Designing a minibinder against the bacterial sulfur reduction protein DsrE

A phenylalanine on a β-strand of DsrE marked the binding site, its ring forming a hydrophobic patch with nearby leucines and a tyrosine. All structures and outcomes here are model predictions, and experiments might show something different.

Target sequence: MQVLFIISTDDGETIYNAMRMANIGIKKGDEVGVFMLGKGVLFEKSGSKEFDVMEQINQFTEKGDFYV

Starting binder, 89 residues: SSSLEFEPESLAKFDKLPADVQKAVREAIKIAERAAEALKNGEPPELELDEDLPYPFVIIVTLTEDGVTVIIDQPDPNGEEIVITATRN

Structure prediction before any mutation:
């Protein structure tokens, strides 16, 4: 693992932007993990049409390590 | 595997952070190092905090052979990114 994102917010825009950065890391060939902690465990209900959190997470899990 | 020492410039920045942010940074580094070690050994990482994080934010920990870099988003309402670097001795 080279990069770890720790997300402890339920704010959909913040989670969305963090997951976009995590996906950029995967695209660059980095080993990336994402740990949802605290309020971050609410991520399934945090997104919106504008900030589609689950789209980014589903894309991430193809090659990244996602933990709740 | 060895102890981490903050770079002098980073230590000065770290010491100026609110106490709850300092605590969150120390916890994030501990989690990242434990997770990396577990995955290196082919084991599931432990994802438990010793203490609760004080408020919602994002912490990004980058691990290298030489050390660690921590980026903290949203602890500062001005949106300023805080970057902290520590070297493994």
């Amino acid at each position: 693992m080279q990069v770890l994102f720790i997300i402890s917010t339920d704010d959909g825009e913040t989670i969305y932007n963090a997951m976009r950065m995590a996906n950029i890391g995967i695209k660059k060939g980095d080993e990336v993990g994402v740990f949802m902690l605290g309020k971050g465990v609410l991520f399934e209900k945090s997104g919106s049409k504008e900030f589609d959190v689950m789209e980014q997470i589903n894309q991430f899990t193809e090659k990244g390590d996602f933990y709740v | 595997s060895s102890s981490l020492e903050f770079e002098p410039e980073s230590l000065a920045k770290f010491d100026k952070l609110p106490a709850d942010v300092q605590k969150a940074v120390r916890e994030a580094i501990k989690i990242a190092e434990r997770a990396a070690e577990a995955l290196k050994n082919g084991e599931p990482p432990e994802l438990e905090l010793d203490e609760d994080l004080p408020y919602p934010f994002v912490i990004i920990v980058t691990l290298t052979e030489d050390g660690v870099t921590v980026i903290i988003d949203q602890p500062d309402p001005n949106g300023e990114e805080i970057v902290i670097t520590a070297t493994r001795n």

The binder's first strand paired with a target strand: binder Phe57, Ile59, Val61 and Leu63 made backbone hydrogen bonds to target Ser8, Ile6, Leu4 and Gln2, respectively. The binder's second helix and the following loop covered the patch around target Phe35. Each round mutated the working design, meaning the best binder so far.

1. L63H was predicted to destabilize the complex greatly. Binder Leu63 had paired with target Gln2 at one end of the strand, but the histidine variant could not be placed reliably. Backbone hydrogen bonds may depend on a suitable side chain to hold the strand in position.

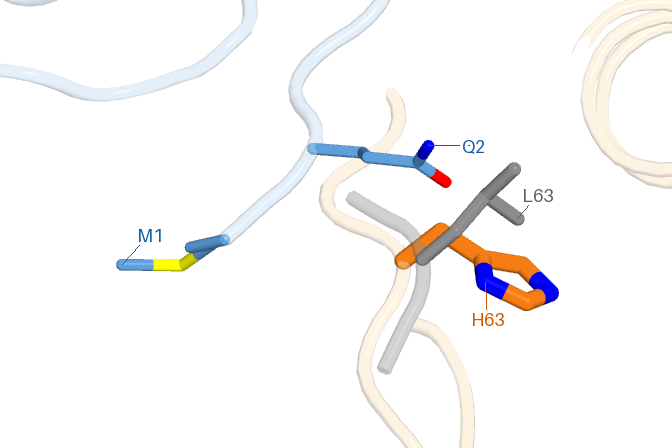
L63H near target Met1 and Gln2, with the old side chain gray, the new one orange and target residues blue. In every panel, a dashed line is a polar contact in that particular model; the description keeps to bonds found in a majority of the models.

2. With L63Y, predicted affinity decreased sharply. Again no dependable binding mode replaced the pairing with target Gln2, suggesting that this position accommodated polar aromatic rings poorly.

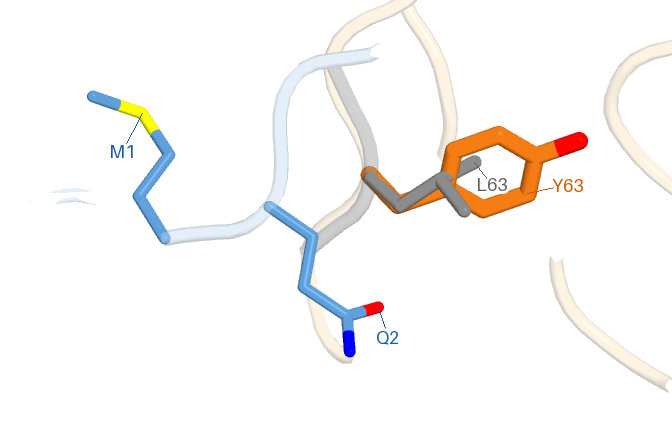
L63Y beside target Met1 and Gln2.

3. A28Y, L47F and V61L together decreased predicted affinity. Binder Leu61 added side-chain contact with target Leu4, but binder Tyr28 found no steady partner, and binder Phe47 kept target Phe35 while losing target Tyr67. The binder's helix also gave up contacts, so no single mutation could be blamed.

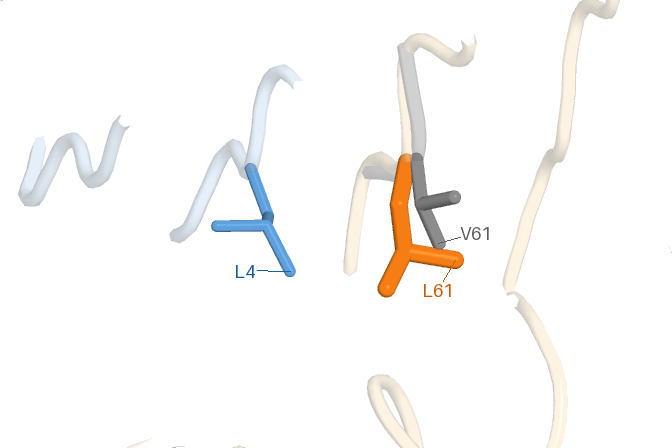
V61L with target Leu4.

4. I60L was predicted to destabilize the complex severely. Binder Ile60 had rested against target Phe5, whereas the leucine variant had no reliable placement. Isoleucine branches at its β-carbon and favors strands more than leucine does, which may explain why moving one methyl group mattered so much.

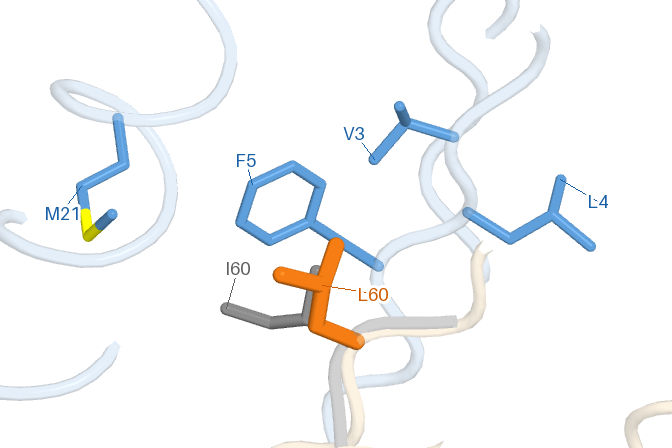
L60 and the original isoleucine in I60L, with target Val3, Leu4, Phe5 and Met21.

5. P77E increased predicted affinity greatly and entered the working design. Neither residue at this loop position touched the target steadily. Elsewhere, binder Leu49 gained target Ile6 and Phe35, binder Tyr55 reached target Leu37, and binder Ile31 lost target Phe35. The benefit was presumably indirect, perhaps through loop flexibility or charge.

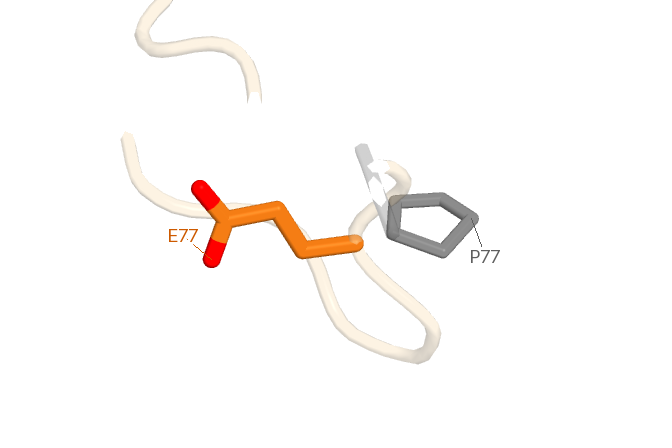
P77E, with no target residue near enough to draw.

6. Predicted affinity decreased with T62W. Binder Thr62 had touched target Val3, and tryptophan also reached target Asp30. However, binder Leu49 lost target Ile6, and binder Ile60 lost target Met21. The large ring may have made room for itself at the expense of hydrophobic packing elsewhere.

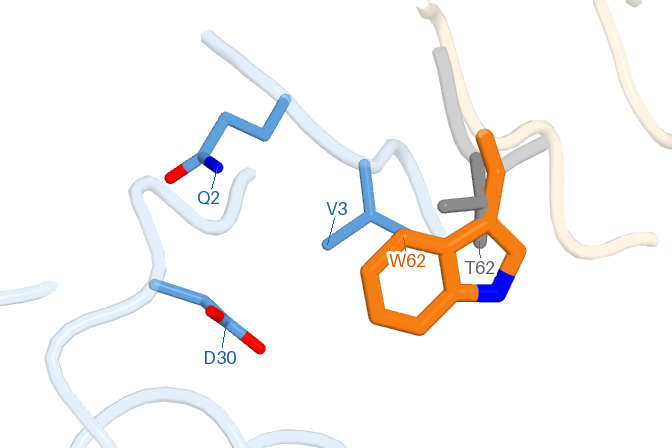
T62W near target Gln2, Val3 and Asp30.

7. The combination of A32G, F57Q and V58F was predicted to destabilize the complex strongly. Binder Gly32 only grazed target Leu4, where alanine had packed, and binder position 58 traded target Ala18 for target Ile7 and Thr14. Binder Gln57 kept the old contacts. A helix weakened by glycine or a strand crowded by phenylalanine could have contributed.

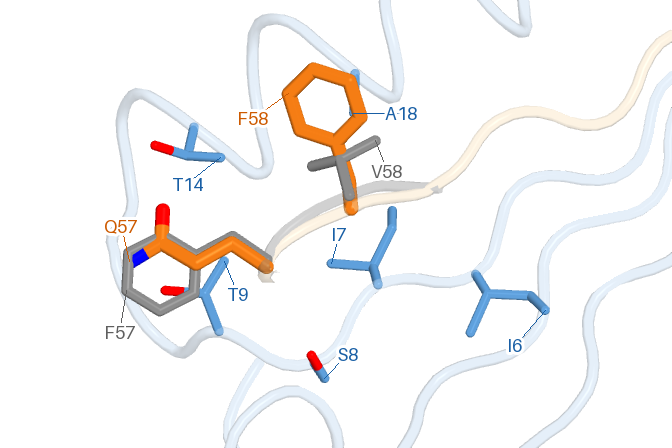
F57Q and V58F with target Ile7, Ser8, Thr9, Thr14 and Ala18.

8. L49V, V58A and I60S brought a large decrease in predicted affinity, and no trustworthy complex emerged. The original side chains had together covered target Phe5, Ile6, Ala18, Met21, Phe35 and Leu37. Shrinking all three probably removed too much nonpolar surface.

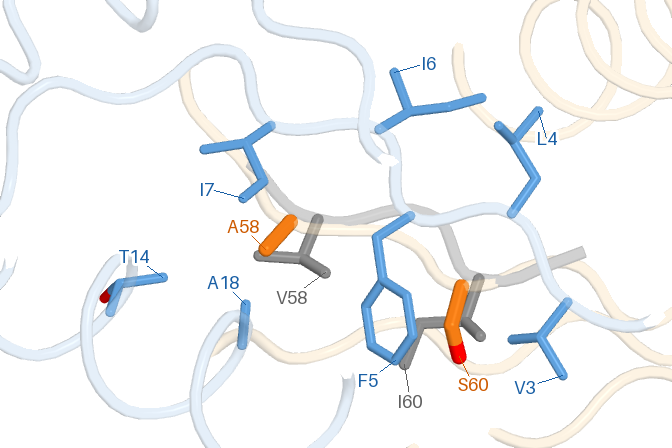
I60S and V58A near target Phe5, Ile7 and Ala18.

9. Together, L49F, Y55R and P56I were predicted to destabilize the complex. Binder Leu49 had spanned target Ile6, Phe35 and Leu37, but phenylalanine reached only the last. Binder Arg55 lost the tyrosine's contact with target Leu37, while binder Ile56 preserved a backbone hydrogen bond to target Ser8. Thinner coverage of the patch was a plausible cause.

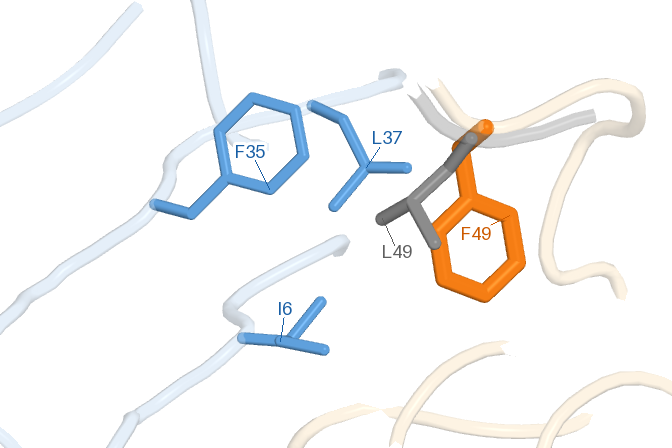
L49F with target Ile6, Phe35 and Leu37.

10. After P45A, Y55R and F57V, predicted affinity decreased. Binder Ala45 still met target Tyr67, and binder Val57 still paired with target Ser8, though it lost target Thr9. Binder Arg55 exchanged packing against target Leu37 for a hydrogen bond to target Ser8, and binder Leu49 lost target Ile6 and Phe35. New contacts from binder Ile31 and Leu47 apparently did not compensate.

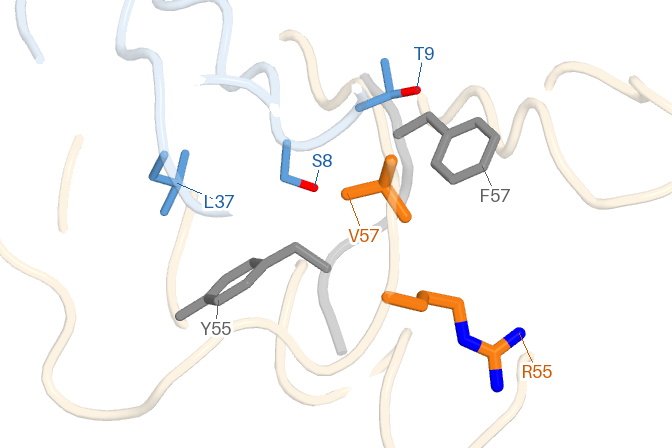
F57V and Y55R beside target Ser8, Thr9 and Leu37.

11. V58N, I60F and V61M decreased predicted affinity steeply. Binder position 58 moved from target Ala18 to target Ile7, and binder position 60 from target Met21 to target Ala18. Binder Met61 added packing against target Leu4 and Ile6. The whole binder shifted, however, suggesting that the altered strand no longer fitted its original seat.

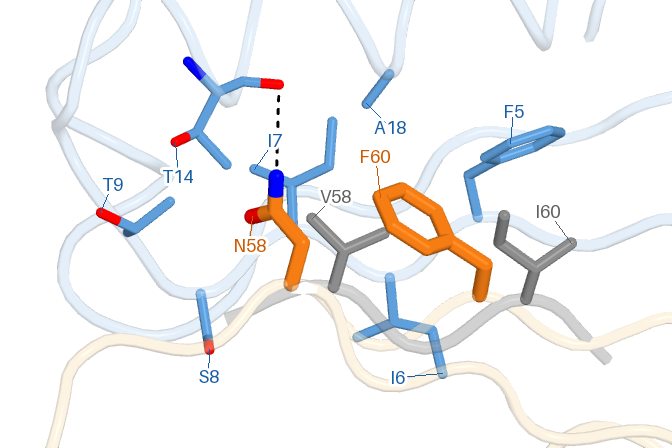
I60F and V58N with target Phe5, Ile7 and Ala18.

12. L47M left predicted affinity essentially unchanged and was not kept. Methionine retained the leucine's contacts with target Phe35 and Tyr67 and added target Leu4. A flexible hydrophobic chain of similar size seemed to serve equally well.

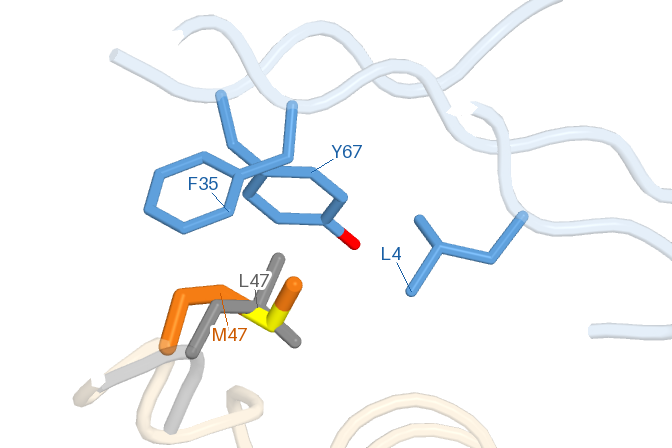
L47M among target Leu4, Phe35 and Tyr67.

13. V61M alone was predicted to destabilize the complex greatly. Methionine kept the backbone bond to target Leu4 and added side-chain contact, yet the binder shifted. Binder Ala32, Leu47 and Leu49 lost target Leu4, Tyr67 and Ile6, respectively, as in round 11, although other contacts formed. The space here probably suited compact valine better than a longer chain.

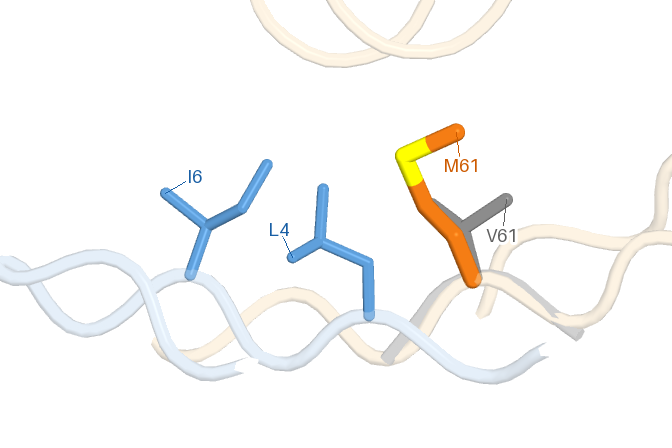
V61M near target Leu4 and Ile6.

14. A large decrease in predicted affinity followed V58I, V61R and L63M. Backbone pairing survived, binder Ile58 met target Ile7 and Thr14 instead of Ala18, and binder Met63 leaned on target Gln2. The losses of round 13 recurred, which cast suspicion on the long, charged binder Arg61 without isolating its effect.

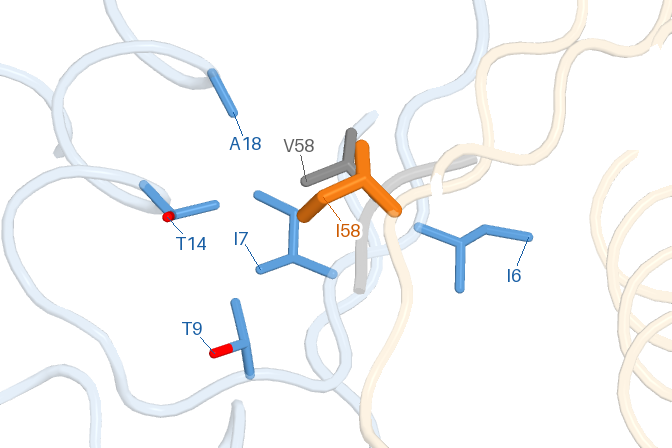
V58I with target Ile7, Thr14 and Ala18.

15. S2P, T62A and P75T were predicted to stabilize the complex, and all three joined P77E in the working design. Binder positions 2 and 75 had no steady target contact before or after, and binder Ala62 only brushed target Val3, where threonine had packed. The binder shifted, bringing its Ile31 onto target Ile6 and Leu37 and its Pro45 onto target Leu4. Since the contacts lost in round 13 disappeared here too, contacts alone did not explain the gain.

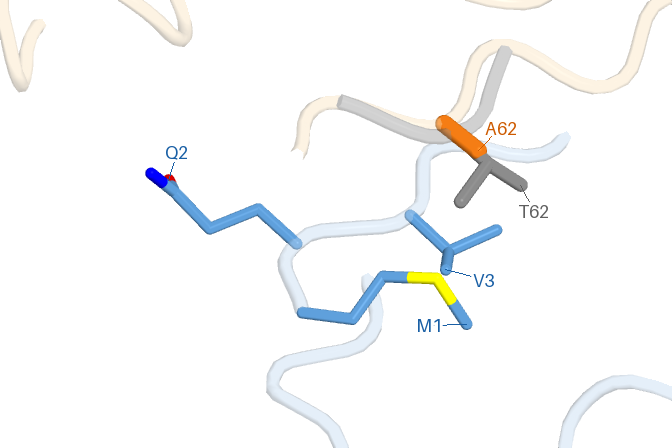
T62A beside target Met1, Gln2 and Val3.

16. L39R decreased predicted affinity sharply. Binder Leu39, on the second helix, had made only glancing contact with target Gln2 and Leu4. Arginine hydrogen-bonded to target Gln2, touched target Glu31 and formed a salt bridge with target Asp65, while the hydrophobic contacts rearranged. These polar gains may not have repaid the cost of accommodating a larger side chain.

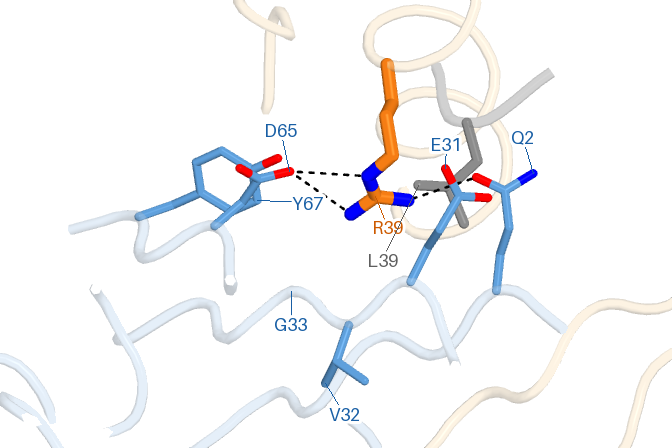
L39R with target Gln2, Glu31 and Asp65, the old binder overlaid on the new pose.

17. E37D made no appreciable difference to predicted affinity, so the working design stayed as it was. Neither side chain at this helix position contacted the target steadily, and the negative charge was conserved.

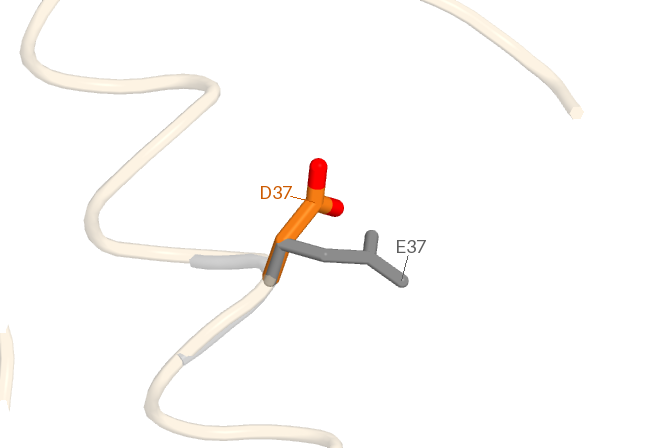
E37D, with no target residue within drawing distance.

18. L39F, P56L and A62G were predicted to destabilize the complex strongly. Binder Phe39 spread over target Gln2, Leu4 and Glu31 through Gly33, but binder Pro45 lost target Leu4 and binder Leu47 lost target Ile6. Binder Leu56 kept target Thr9, and binder Gly62 made little contact. Bulk in the helix or glycine's flexibility in the strand could have been responsible.

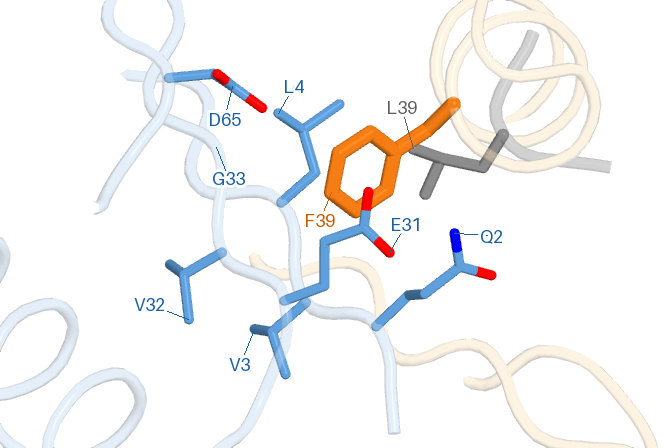
L39F near target Gln2, Leu4, Glu31, Val32 and Gly33.

19. Predicted affinity held about level with L63V, which was not carried forward. Valine kept the backbone bond to target Gln2 without the leucine's side-chain contact, and binder Leu39 gained a backbone hydrogen bond to that glutamine. Alongside rounds 1 and 2, made on an earlier working design, this suggested a preference for aliphatic residues.

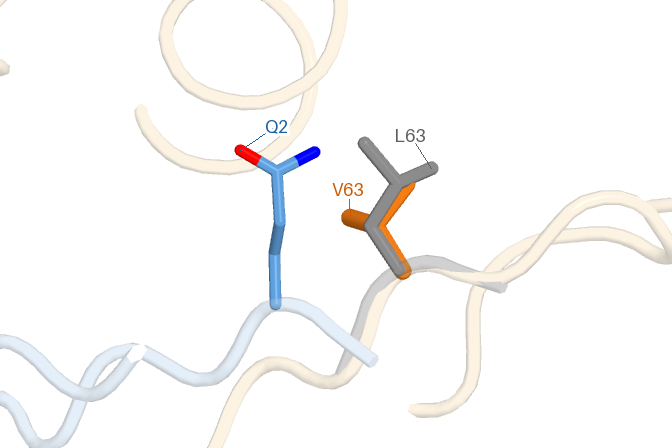
L63V with target Gln2.

The best design came from round 15 and carried S2P, T62A, P75T and P77E. Its predicted affinity was far above that of the starting binder, and its interface was modelled with confidence.

Final sequence: SPSLEFEPESLAKFDKLPADVQKAVREAIKIAERAAEALKNGEPPELELDEDLPYPFVIIVALTEDGVTVIIDQTDENGEEIVITATRN

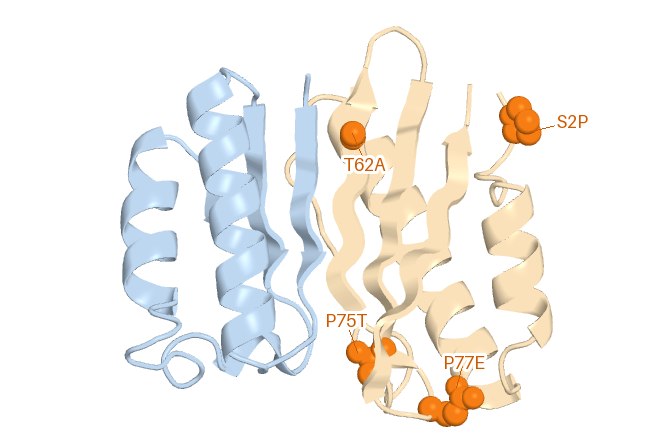
The final complex, with the target pale blue, the binder pale orange and side chains that differ from the start as orange spheres.

The predictions favored a binder strand paired through positions 57, 59, 61 and 63 with target Ser8, Ile6, Leu4 and Gln2. Along that strand they preferred isoleucine at 60 against target Phe5, compact valine at 61, and leucine or valine at 63. Binder Val58 was also worth retaining, though it was only ever changed in combination. Beside the strand, nonpolar binder Ile31, Pro45, Leu47 and Leu49 covered target Leu4, Ile6, Phe35, Leu37 and Tyr67, with methionine tolerated at binder position 47.

The predictions disfavored larger side chains at binder positions 39, 61 and 62, polar rings at 63, and shrinking several hydrophobic residues at once. Extra contacts, even a salt bridge, did not ensure higher predicted affinity. The gains came from keeping the central side chains and mutating positions at the edge of the interface or away from it.